# Design review: an antibody Fv against holo-[acyl-carrier-protein] synthase

A loop arginine, followed directly by two glutamates, marks this site on holo-[acyl-carrier-protein] synthase from Chlamydiota. Neighboring helices and strands complete the surface.

Target sequence: MIRGLGIDIIEVARINKVLEGENGRSFLERVFTSTESDYCRRHRSSAKHFAGRWAAKEAIAKALGTGLREEINWTDIEILNDDQGKPYVILSGRLNQKFENPNIMISISHCDTHASAVAIWTT

Starting Fv: VH: QVQLVQSGAEVKKPGASVKVSCKAFGYTFTSYYIHWVRQAPGQGLEWVGWINPNSGRTKYAQKFQGRVTMTRDTSISTAYMELSRLRSDDTAVYYCARMVPTPSVGQRDVWGQGTMVTVSS VL: DIQMTQSPSSVSASVGDRVTIACRASQDIILYLNWYQQRPGKAPQLLIYAGDQLASGVPSRFSGSGSGTDFTLTINSLQPEDFATYYCQQFEKSPWTFGGGTKLEIK

Predicted structure:
């Protein structure tokens, strides 16, 4: 049964601007886990991958019916990849307790200018 | 058209309560927080709190703890703010707002027209 | 809570002038700062979001800059309709807080 749905779209150029600015390190530490950052940096177009993960975190917050800046810390949501490169979600212990171990499915897509993500909360 | 429409002006005596309504049109009410912001005559904007319309969870500024209650009725896409034990310095315009400031494309703020609450003896 | 400090509290300027308004956060908010314009008797309107992005329909004479804790709103070639009060507001961490405002008076 679908409990929630979320979608988000983020401009890659905005991520590039932040990463190239003097607050890029603080942004990375605030929004992404070290595992996520390491994965994104292995790619030539790292900004697209950061944008995709940021959009996914926004989409997941929407699907759960909460705000990332209001109720969820950015790093409570971790977007990782399996051996085949498919993205999947790990939630913090706090979120798993709050939502009773939610099953979250995501899909991420991007082009040179935008990244988008969809999240579905199922039982 | 996306809009927030608030209830009309209120005149109250000290010690009474007021309940302001905020009806949402043109968007999925449960997908965005509703913030309440007040402005005393000639003064700046003061954040009162937010409500998550999906869950009903709230957060209030410390100065309003114990006196403010925010609720919603999702069946009619309406948020409410009730302020109790009113004082003369609660005289203000009370705004509801959908504040979605984000780097995401296509987001915009929506503000209600404001509700004047006057507290006088 | 993150406190937002605006300066100056008021400014008088002439049509055509350049005006700069400062906003300082009590802790790092990265780029999560909005600027609002409020004309007398009206609800606030978003001018600048996320530090430097113009909201839809906002004239290009408005610009935002800064990151971290120090942010600036600049109005180039001031127009009569720019008579208003300007507020910064952070959205990095709840509760979302406003600066004290800057009243712009046109001579």
């Amino acid at each position: 049964m679908i409990r929630g749905l979320g979608i988000d779209i983020i401009e890659v150029a905005r991520i590039n601007k932040v990463l190239e600015g003097e607050n890029g390190r603080s942004f990375l530490e605030r929004v992404f886990t070290s595992t996520e950052s390491d994965y994104c940096r292995r790619h030539r177009s790292s900004a697209k991958h950061f944008a995709g993960r940021w959009a996914a975190k926004e989409a997941i917050a929407k699907a759960l019916g909460t705000g990332l800046r209001e109720e969820i810390n950015w790093t409570d949501i971790e977007i990782l990849n399996d051996d085949q490169g498919k993205p999947y979600v790990i939630l913090s212990g706090r979120l798993n307790q709050k939502f009773e171990n939610p099953n979250i499915m995501i899909s991420i897509s991007h082009c040179d200018t935008h990244a988008s993500a969809v999240a579905i909360w199922t039982t | 058209q996306v809009q927030l429409v608030q209830s009309g002006a209120e005149v109250k005596k000290p010690g009474a309560s007021v309940k302001v309504s905020c009806k949402a049109f043109g968007y999925t009410f449960t997908s965005y927080y509703i913030h309440w912001v007040r402005q005393a005559p000639g003064q700046g904007l003061e954040w009162v709190g937010w409500i998550n319309p999906n869950s009903g969870r709230t957060k209030y500024a410390q100065k309003f703890q114990g006196r403010v209650t925010m609720t919603r009725d999702t069946s009619i896409s309406t948020a409410y703010m009730e302020l109790s034990r009113l004082r003369s310095d609660d005289t203000a315009v009370y705004y509801c707002a959908r504040m979605v400031p984000t780097p995401s494309v296509g987001q915009r703020d929506v503000w209600g027209q404001g509700t004047m609450v006057t507290v006088s003896s | 809570d993150i406190q937002m400090t605006q300066s100056p509290s008021s400014v008088s300027a002439s049509v055509g002038d350049r005006v700069t308004i400062a906003c300082r956060a009590s802790q790092d908010i990265i780029l999560y700062l909005n600027w609002y314009q409020q004309r007398p008797g009206k609800a606030p309107q978003l001018l600048i979001y996320a530090g430097d992005q113009l909201a839809s329909g906002v004239p290009s004479r408005f610009s935002g800059s800064g990151s971290g804790t120090d942010f600036t709103l600049t109005i180039n070639s001031l127009q009569p309709e720019d008579f208003a009060t300007y507020y910064c507001q952070q959205f990095e961490k709840s509760p979302w807080t406003f600066g004290g405002g800057t009243k712009l008076e046109i001579k």

All structures and binding outcomes here are computed, not measured. Numbering is sequential along each chain. Binder residues are labelled heavy-chain or light-chain, and the rest are the target's. Each variant is built on and compared with the reference, the best design so far.

## 1. Heavy-chain N52L and S104G

Heavy-chain N52 hydrogen-bonds to E71 and the G65 backbone, and heavy-chain S104 to D8. Predicted affinity is far lower than the reference's. No reliable pose emerges, but both mutations remove hydrogen-bonding groups, a plausible cost.

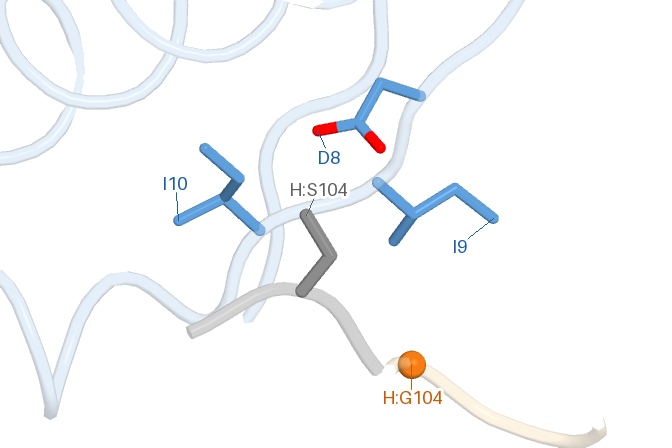
Heavy-chain S104G overlaid on the earlier pose near D8, I9 and I10, with the old side chain gray, the new orange and target residues blue. Each close-up shows one of several predicted models, with close polar atoms joined by dashes; the text goes by what most predictions agree on, which may be fewer bonds.

## 2. Heavy-chain W50N and S104I

Heavy-chain W50 lies against E70 and E71, while heavy-chain S104 bonds to D8. The variant is predicted to bind far less tightly. Its placement is uncertain, and losing either the broad ring or the hydroxyl could be responsible.

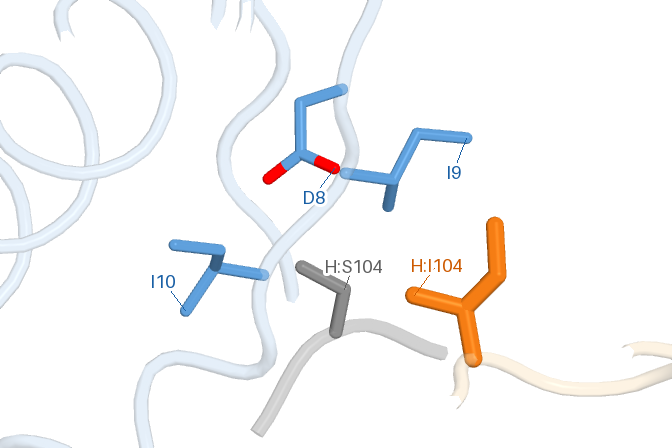
Heavy-chain S104I overlaid on the earlier pose near D8, I9 and I10.

## 3. Heavy-chain Y33R and R57Y, light-chain D28T

Heavy-chain Y33 covers the target loop, bonding to E71 and the G67 backbone. Heavy-chain R57 forms a salt bridge with E71, as light-chain D28 does with R30. The prediction classes these mutations as strongly affinity-lowering. Without a dependable pose, a disrupted hold on E71 is only a guess.

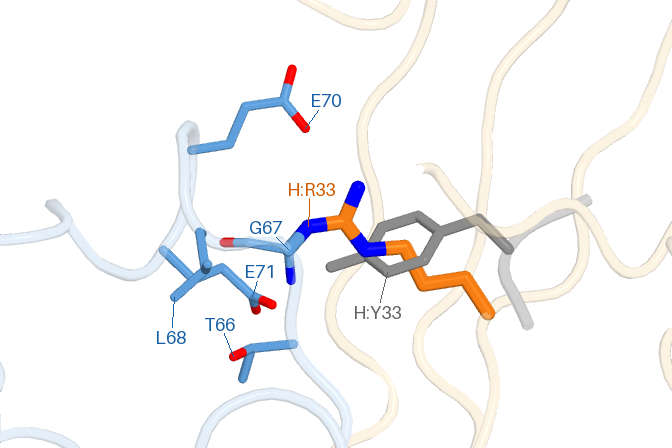
Heavy-chain Y33R beside T66, G67, E70 and E71.

## 4. Heavy-chain R57K and P103Y

Heavy-chain R57 pairs with E71 close to K98, and heavy-chain P103 rests on R14 and W54. With these mutations, binding is expected to be compromised. Tyrosine may be too bulky here, though no trustworthy pose confirms it.

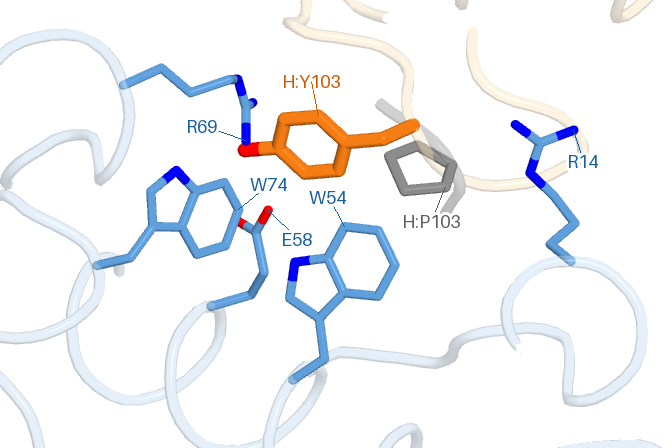
Heavy-chain P103Y overlaid on the earlier pose near R14, W54 and E58.

## 5. Heavy-chain T102S, light-chain I30L and E92D

Heavy-chain T102 grazes E58 and R69, light-chain I30 contacts F27 and R30, and light-chain E92 pairs with R30. The variant is a better predicted binder and becomes the reference.

Both light-chain replacements keep their partners, and the serine brushes D8, E58 and K62. Heavy-chain Y33 and W50 gain L68, although the tyrosine loses its G67 bond. A subtly better fit is plausible, but no single mutation can be credited.

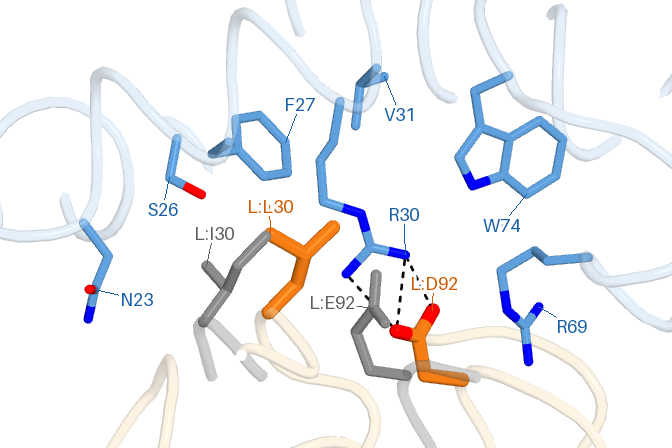
Light-chain I30L and E92D with F27, R30 and R69.

## 6. Heavy-chain N52S and P101K, light-chain D92I

Heavy-chain N52 bonds to the G65 backbone, the heavy-chain P101 backbone bonds to R69, and light-chain D92 pairs with R30. Modelled binding moves neither clearly up nor down, so the reference stays.

The G65 bond and the salt bridge disappear. In possible compensation, the lysine contacts K62, and the isoleucine meets W74 while its backbone bonds to R69.

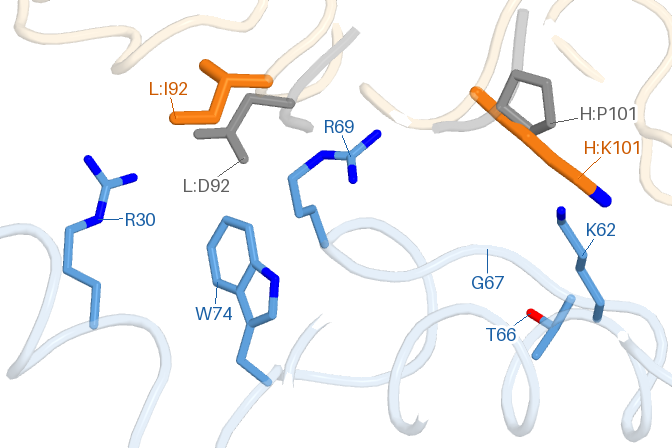
Light-chain D92I and heavy-chain P101K with R30, K62, R69 and W74.

## 7. Heavy-chain H35I, light-chain F91E

Heavy-chain H35 just reaches L68, and light-chain F91 bonds to R69 through its backbone. Computed affinity is far lower than the reference's.

The glutamate keeps that bond without gaining a salt bridge, and the isoleucine finds no lasting partner. Heavy-chain V105 loses its backbone bond to I9. Both mutated positions typically lie where the antibody's domains meet, so loop support may suffer.

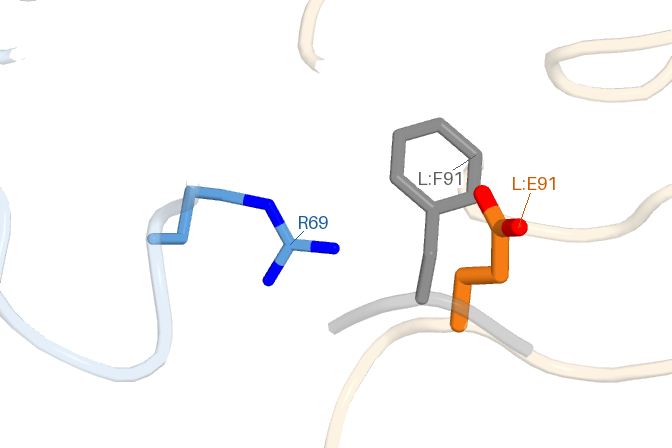
Light-chain F91E beside R69.

## 8. Heavy-chain S102R, light-chain A50G

Heavy-chain S102 brushes D8, E58 and K62, and the light-chain A50 backbone bonds to R14. This variant is predicted to bind less tightly.

The glycine keeps its bond. The arginine pairs with E58 but approaches positively charged R69, and the pose shifts, separating heavy-chain W50 from L68 and E71. Bulk and repulsion may outweigh the new salt bridge.

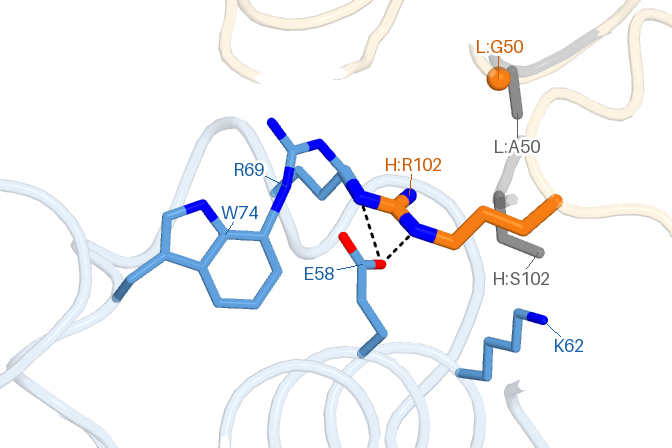
Heavy-chain S102R and light-chain A50G with E58, K62 and R69, the old binder overlaid on the new pose.

## 9. Heavy-chain R57N and P101M

Heavy-chain R57 pairs with E71, and the heavy-chain P101 backbone bonds to R69. The prediction marks the pair as affinity-enhancing, and both carry forward.

The asparagine hydrogen-bonds to E71, while the methionine keeps the R69 bond and leans on E70. Heavy-chain H35 now bonds to E70, and heavy-chain Y33 regains its G67 bond. Fuller engagement of E70 probably outweighs lost contacts with L68.

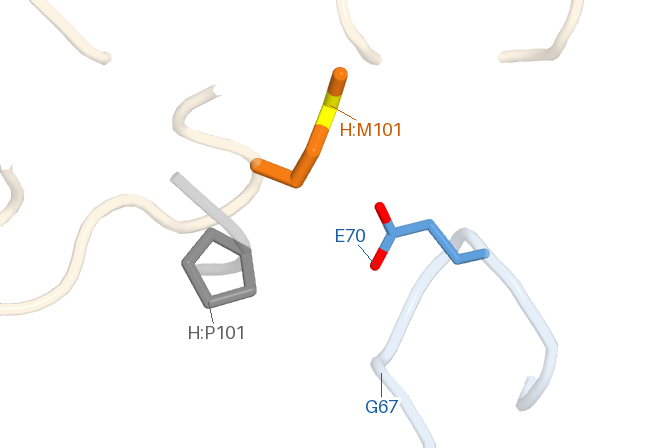
Heavy-chain P101M beside G67 and E70.

## 10. Heavy-chain Y33N, light-chain D92R

Heavy-chain Y33 spans T66, G67, E70 and E71, and light-chain D92 pairs with R30. With both replaced, binding is expected to suffer severely.

The asparagine holds only T66, and the arginine leaves R30 to skim the loop. In a shifted pose, heavy-chain W50 loses both glutamates. Ring loss and charge reversal may each contribute.

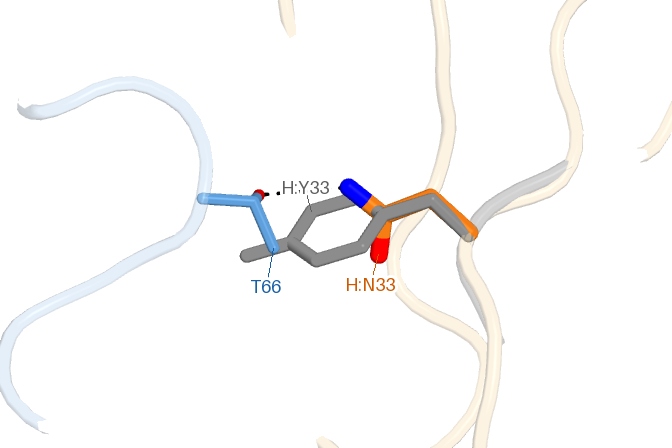
Heavy-chain Y33N beside T66, the old binder overlaid on the new pose.

## 11. Heavy-chain P103V, light-chain F91T

Heavy-chain P103 sits against W54, and light-chain F91 against R69. The result is a better predicted binder and the new reference.

The valine keeps W54 and adds I10, while the threonine's backbone bonds to R69. A compact, branched side chain seems to suit the nonpolar I10 and W54 patch, though either mutation could supply the gain.

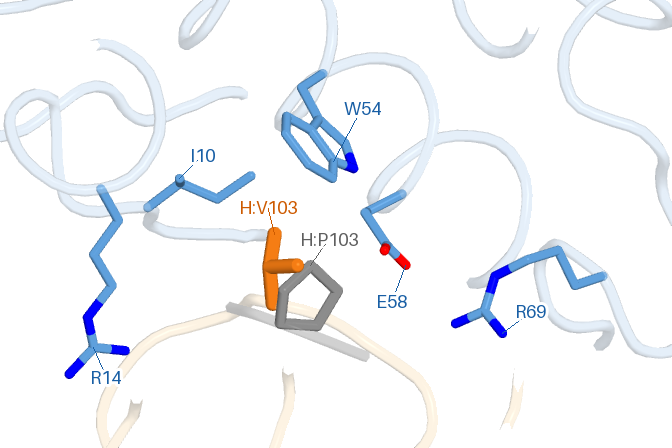
Heavy-chain P103V with I10, R14 and W54.

## 12. Heavy-chain Y33R, light-chain L30I and T91S

Heavy-chain Y33 covers the loop, light-chain L30 contacts F27 and R30, and light-chain T91 bonds to R69. Modelled binding moves sharply downward.

Both light-chain positions keep their contacts, whereas the arginine only skims the loop and loses the tyrosine's hydrogen bonds. It is the likeliest cause, despite a charge that complements the nearby glutamates.

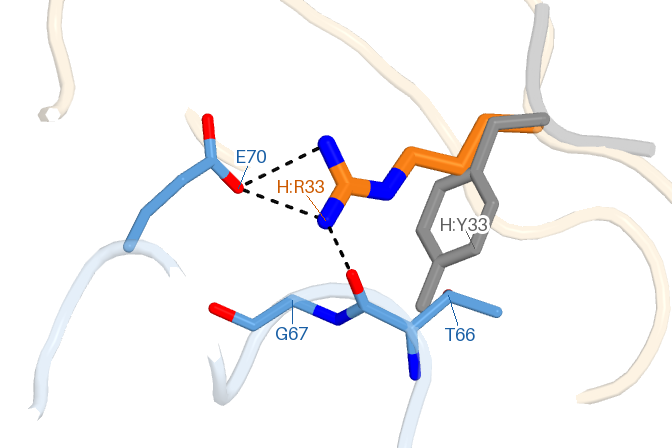
Heavy-chain Y33R with T66, G67 and E70, the old binder overlaid on the new pose.

## 13. Light-chain Q53D, D92H and W96R

Light-chain Q53 touches R14, light-chain D92 pairs with R30, and light-chain W96 lies on R69 and E70. Predicted affinity is far below the reference's.

The histidine loses the R30 salt bridge. The aspartate pairs with R14 but nears E11, and the arginine pairs with E70 but nears R69. Each new attraction may be undercut by repulsion.

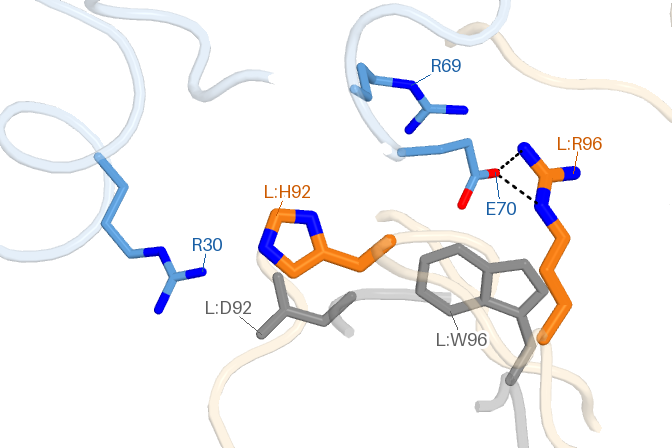
Light-chain W96R and D92H with R30, R69 and E70.

## 14. Heavy-chain Y33W, light-chain D92W

Heavy-chain Y33 bonds to G67 and E71, and light-chain D92 pairs with R30. The variant is predicted to bind much less tightly.

The heavy-chain tryptophan rests on T66 and G67, and the light-chain one on R69 and W74. This packing apparently cannot replace the lost polar contacts, including the bond from heavy-chain N52 to E71.

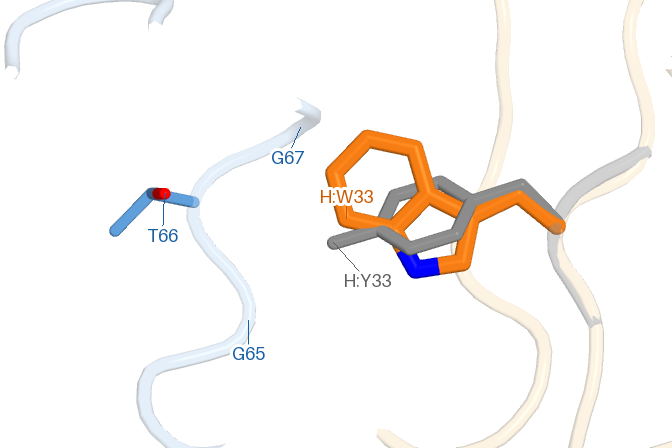
Heavy-chain Y33W with G65, T66 and G67, the old binder overlaid on the new pose.

## 15. Heavy-chain V105N, light-chain Q53D

Heavy-chain V105 lies along I9, I10 and E11, bonding backbone to backbone with I9. Light-chain Q53 touches R14. The pair is computed to be affinity-lowering.

The asparagine retains only E11, and the aspartate again pairs with R14 close to E11. A loosened hold on the strand and charge repulsion are both plausible causes.

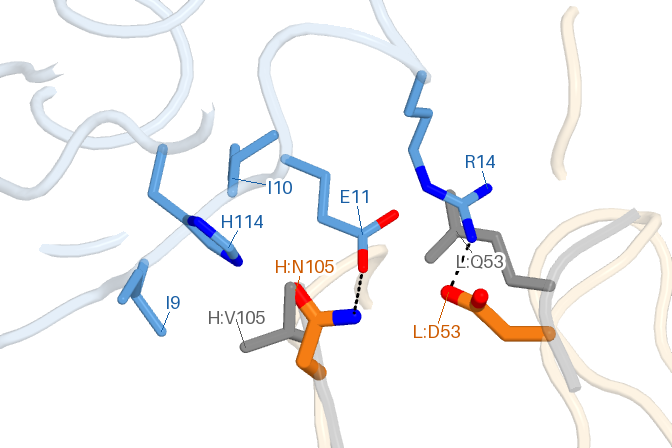
Heavy-chain V105N and light-chain Q53D with I9, I10, E11 and R14.

## 16. Heavy-chain W50R and M101Q

Heavy-chain W50 covers E70 and E71, while heavy-chain M101 touches E70 and bonds to R69. These mutations are expected to impair binding greatly.

The arginine scarcely reaches E70, the glutamine moves to L68 and R69, and heavy-chain N57 loses its E71 bond. Lost packing around the glutamates probably explains the drop.

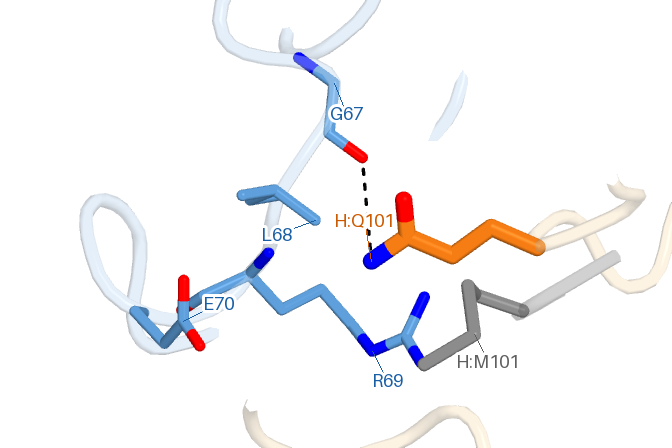
Heavy-chain M101Q with G67, L68, R69 and E70.

## The best design and what the target favors

Variant 11 is the best overall, with a confidently modelled interface and far better predicted binding than the start. It carries heavy-chain R57N, P101M, T102S and P103V, and light-chain I30L, F91T and E92D.

Final Fv: VH: QVQLVQSGAEVKKPGASVKVSCKAFGYTFTSYYIHWVRQAPGQGLEWVGWINPNSGNTKYAQKFQGRVTMTRDTSISTAYMELSRLRSDDTAVYYCARMVMSVSVGQRDVWGQGTMVTVSS VL: DIQMTQSPSSVSASVGDRVTIACRASQDILLYLNWYQQRPGKAPQLLIYAGDQLASGVPSRFSGSGSGTDFTLTINSLQPEDFATYYCQQTDKSPWTFGGGTKLEIK

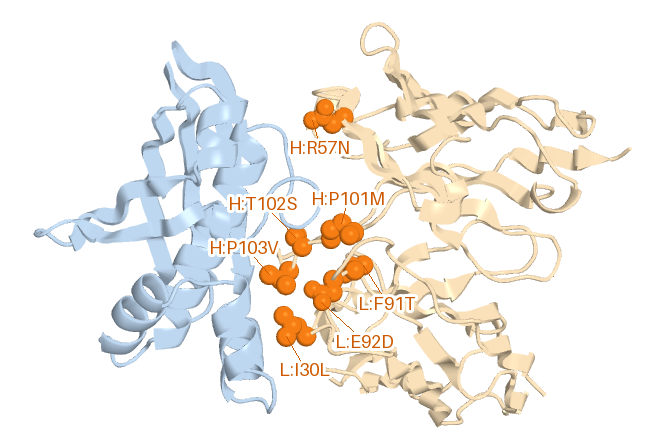
The final complex, with the target pale blue, the binder pale orange and side chains changed from the start as orange spheres.

Since no mutation is tested alone, these preferences are inferences. On the G65 to E71 loop, the predictions favor aromatic packing from heavy-chain Y33 and W50 and light-chain W96. They also favor neutral hydrogen-bonding groups at heavy-chain 35, 52 and 57, methionine at heavy-chain 101 and threonine at light-chain 91.

Toward the strand and W54, they favor compact residues: heavy-chain V103 and V105 for packing, heavy-chain S104 for D8, and a small side chain at heavy-chain 102. Near F27 and R30 they favor light-chain L30 and D92, although one variant gives up that salt bridge without a net predicted loss.

The predictions argue against replacing heavy-chain Y33, even with tryptophan, against trading interface aromatics for arginine, and against adding charges where the target's acidic and basic residues sit side by side.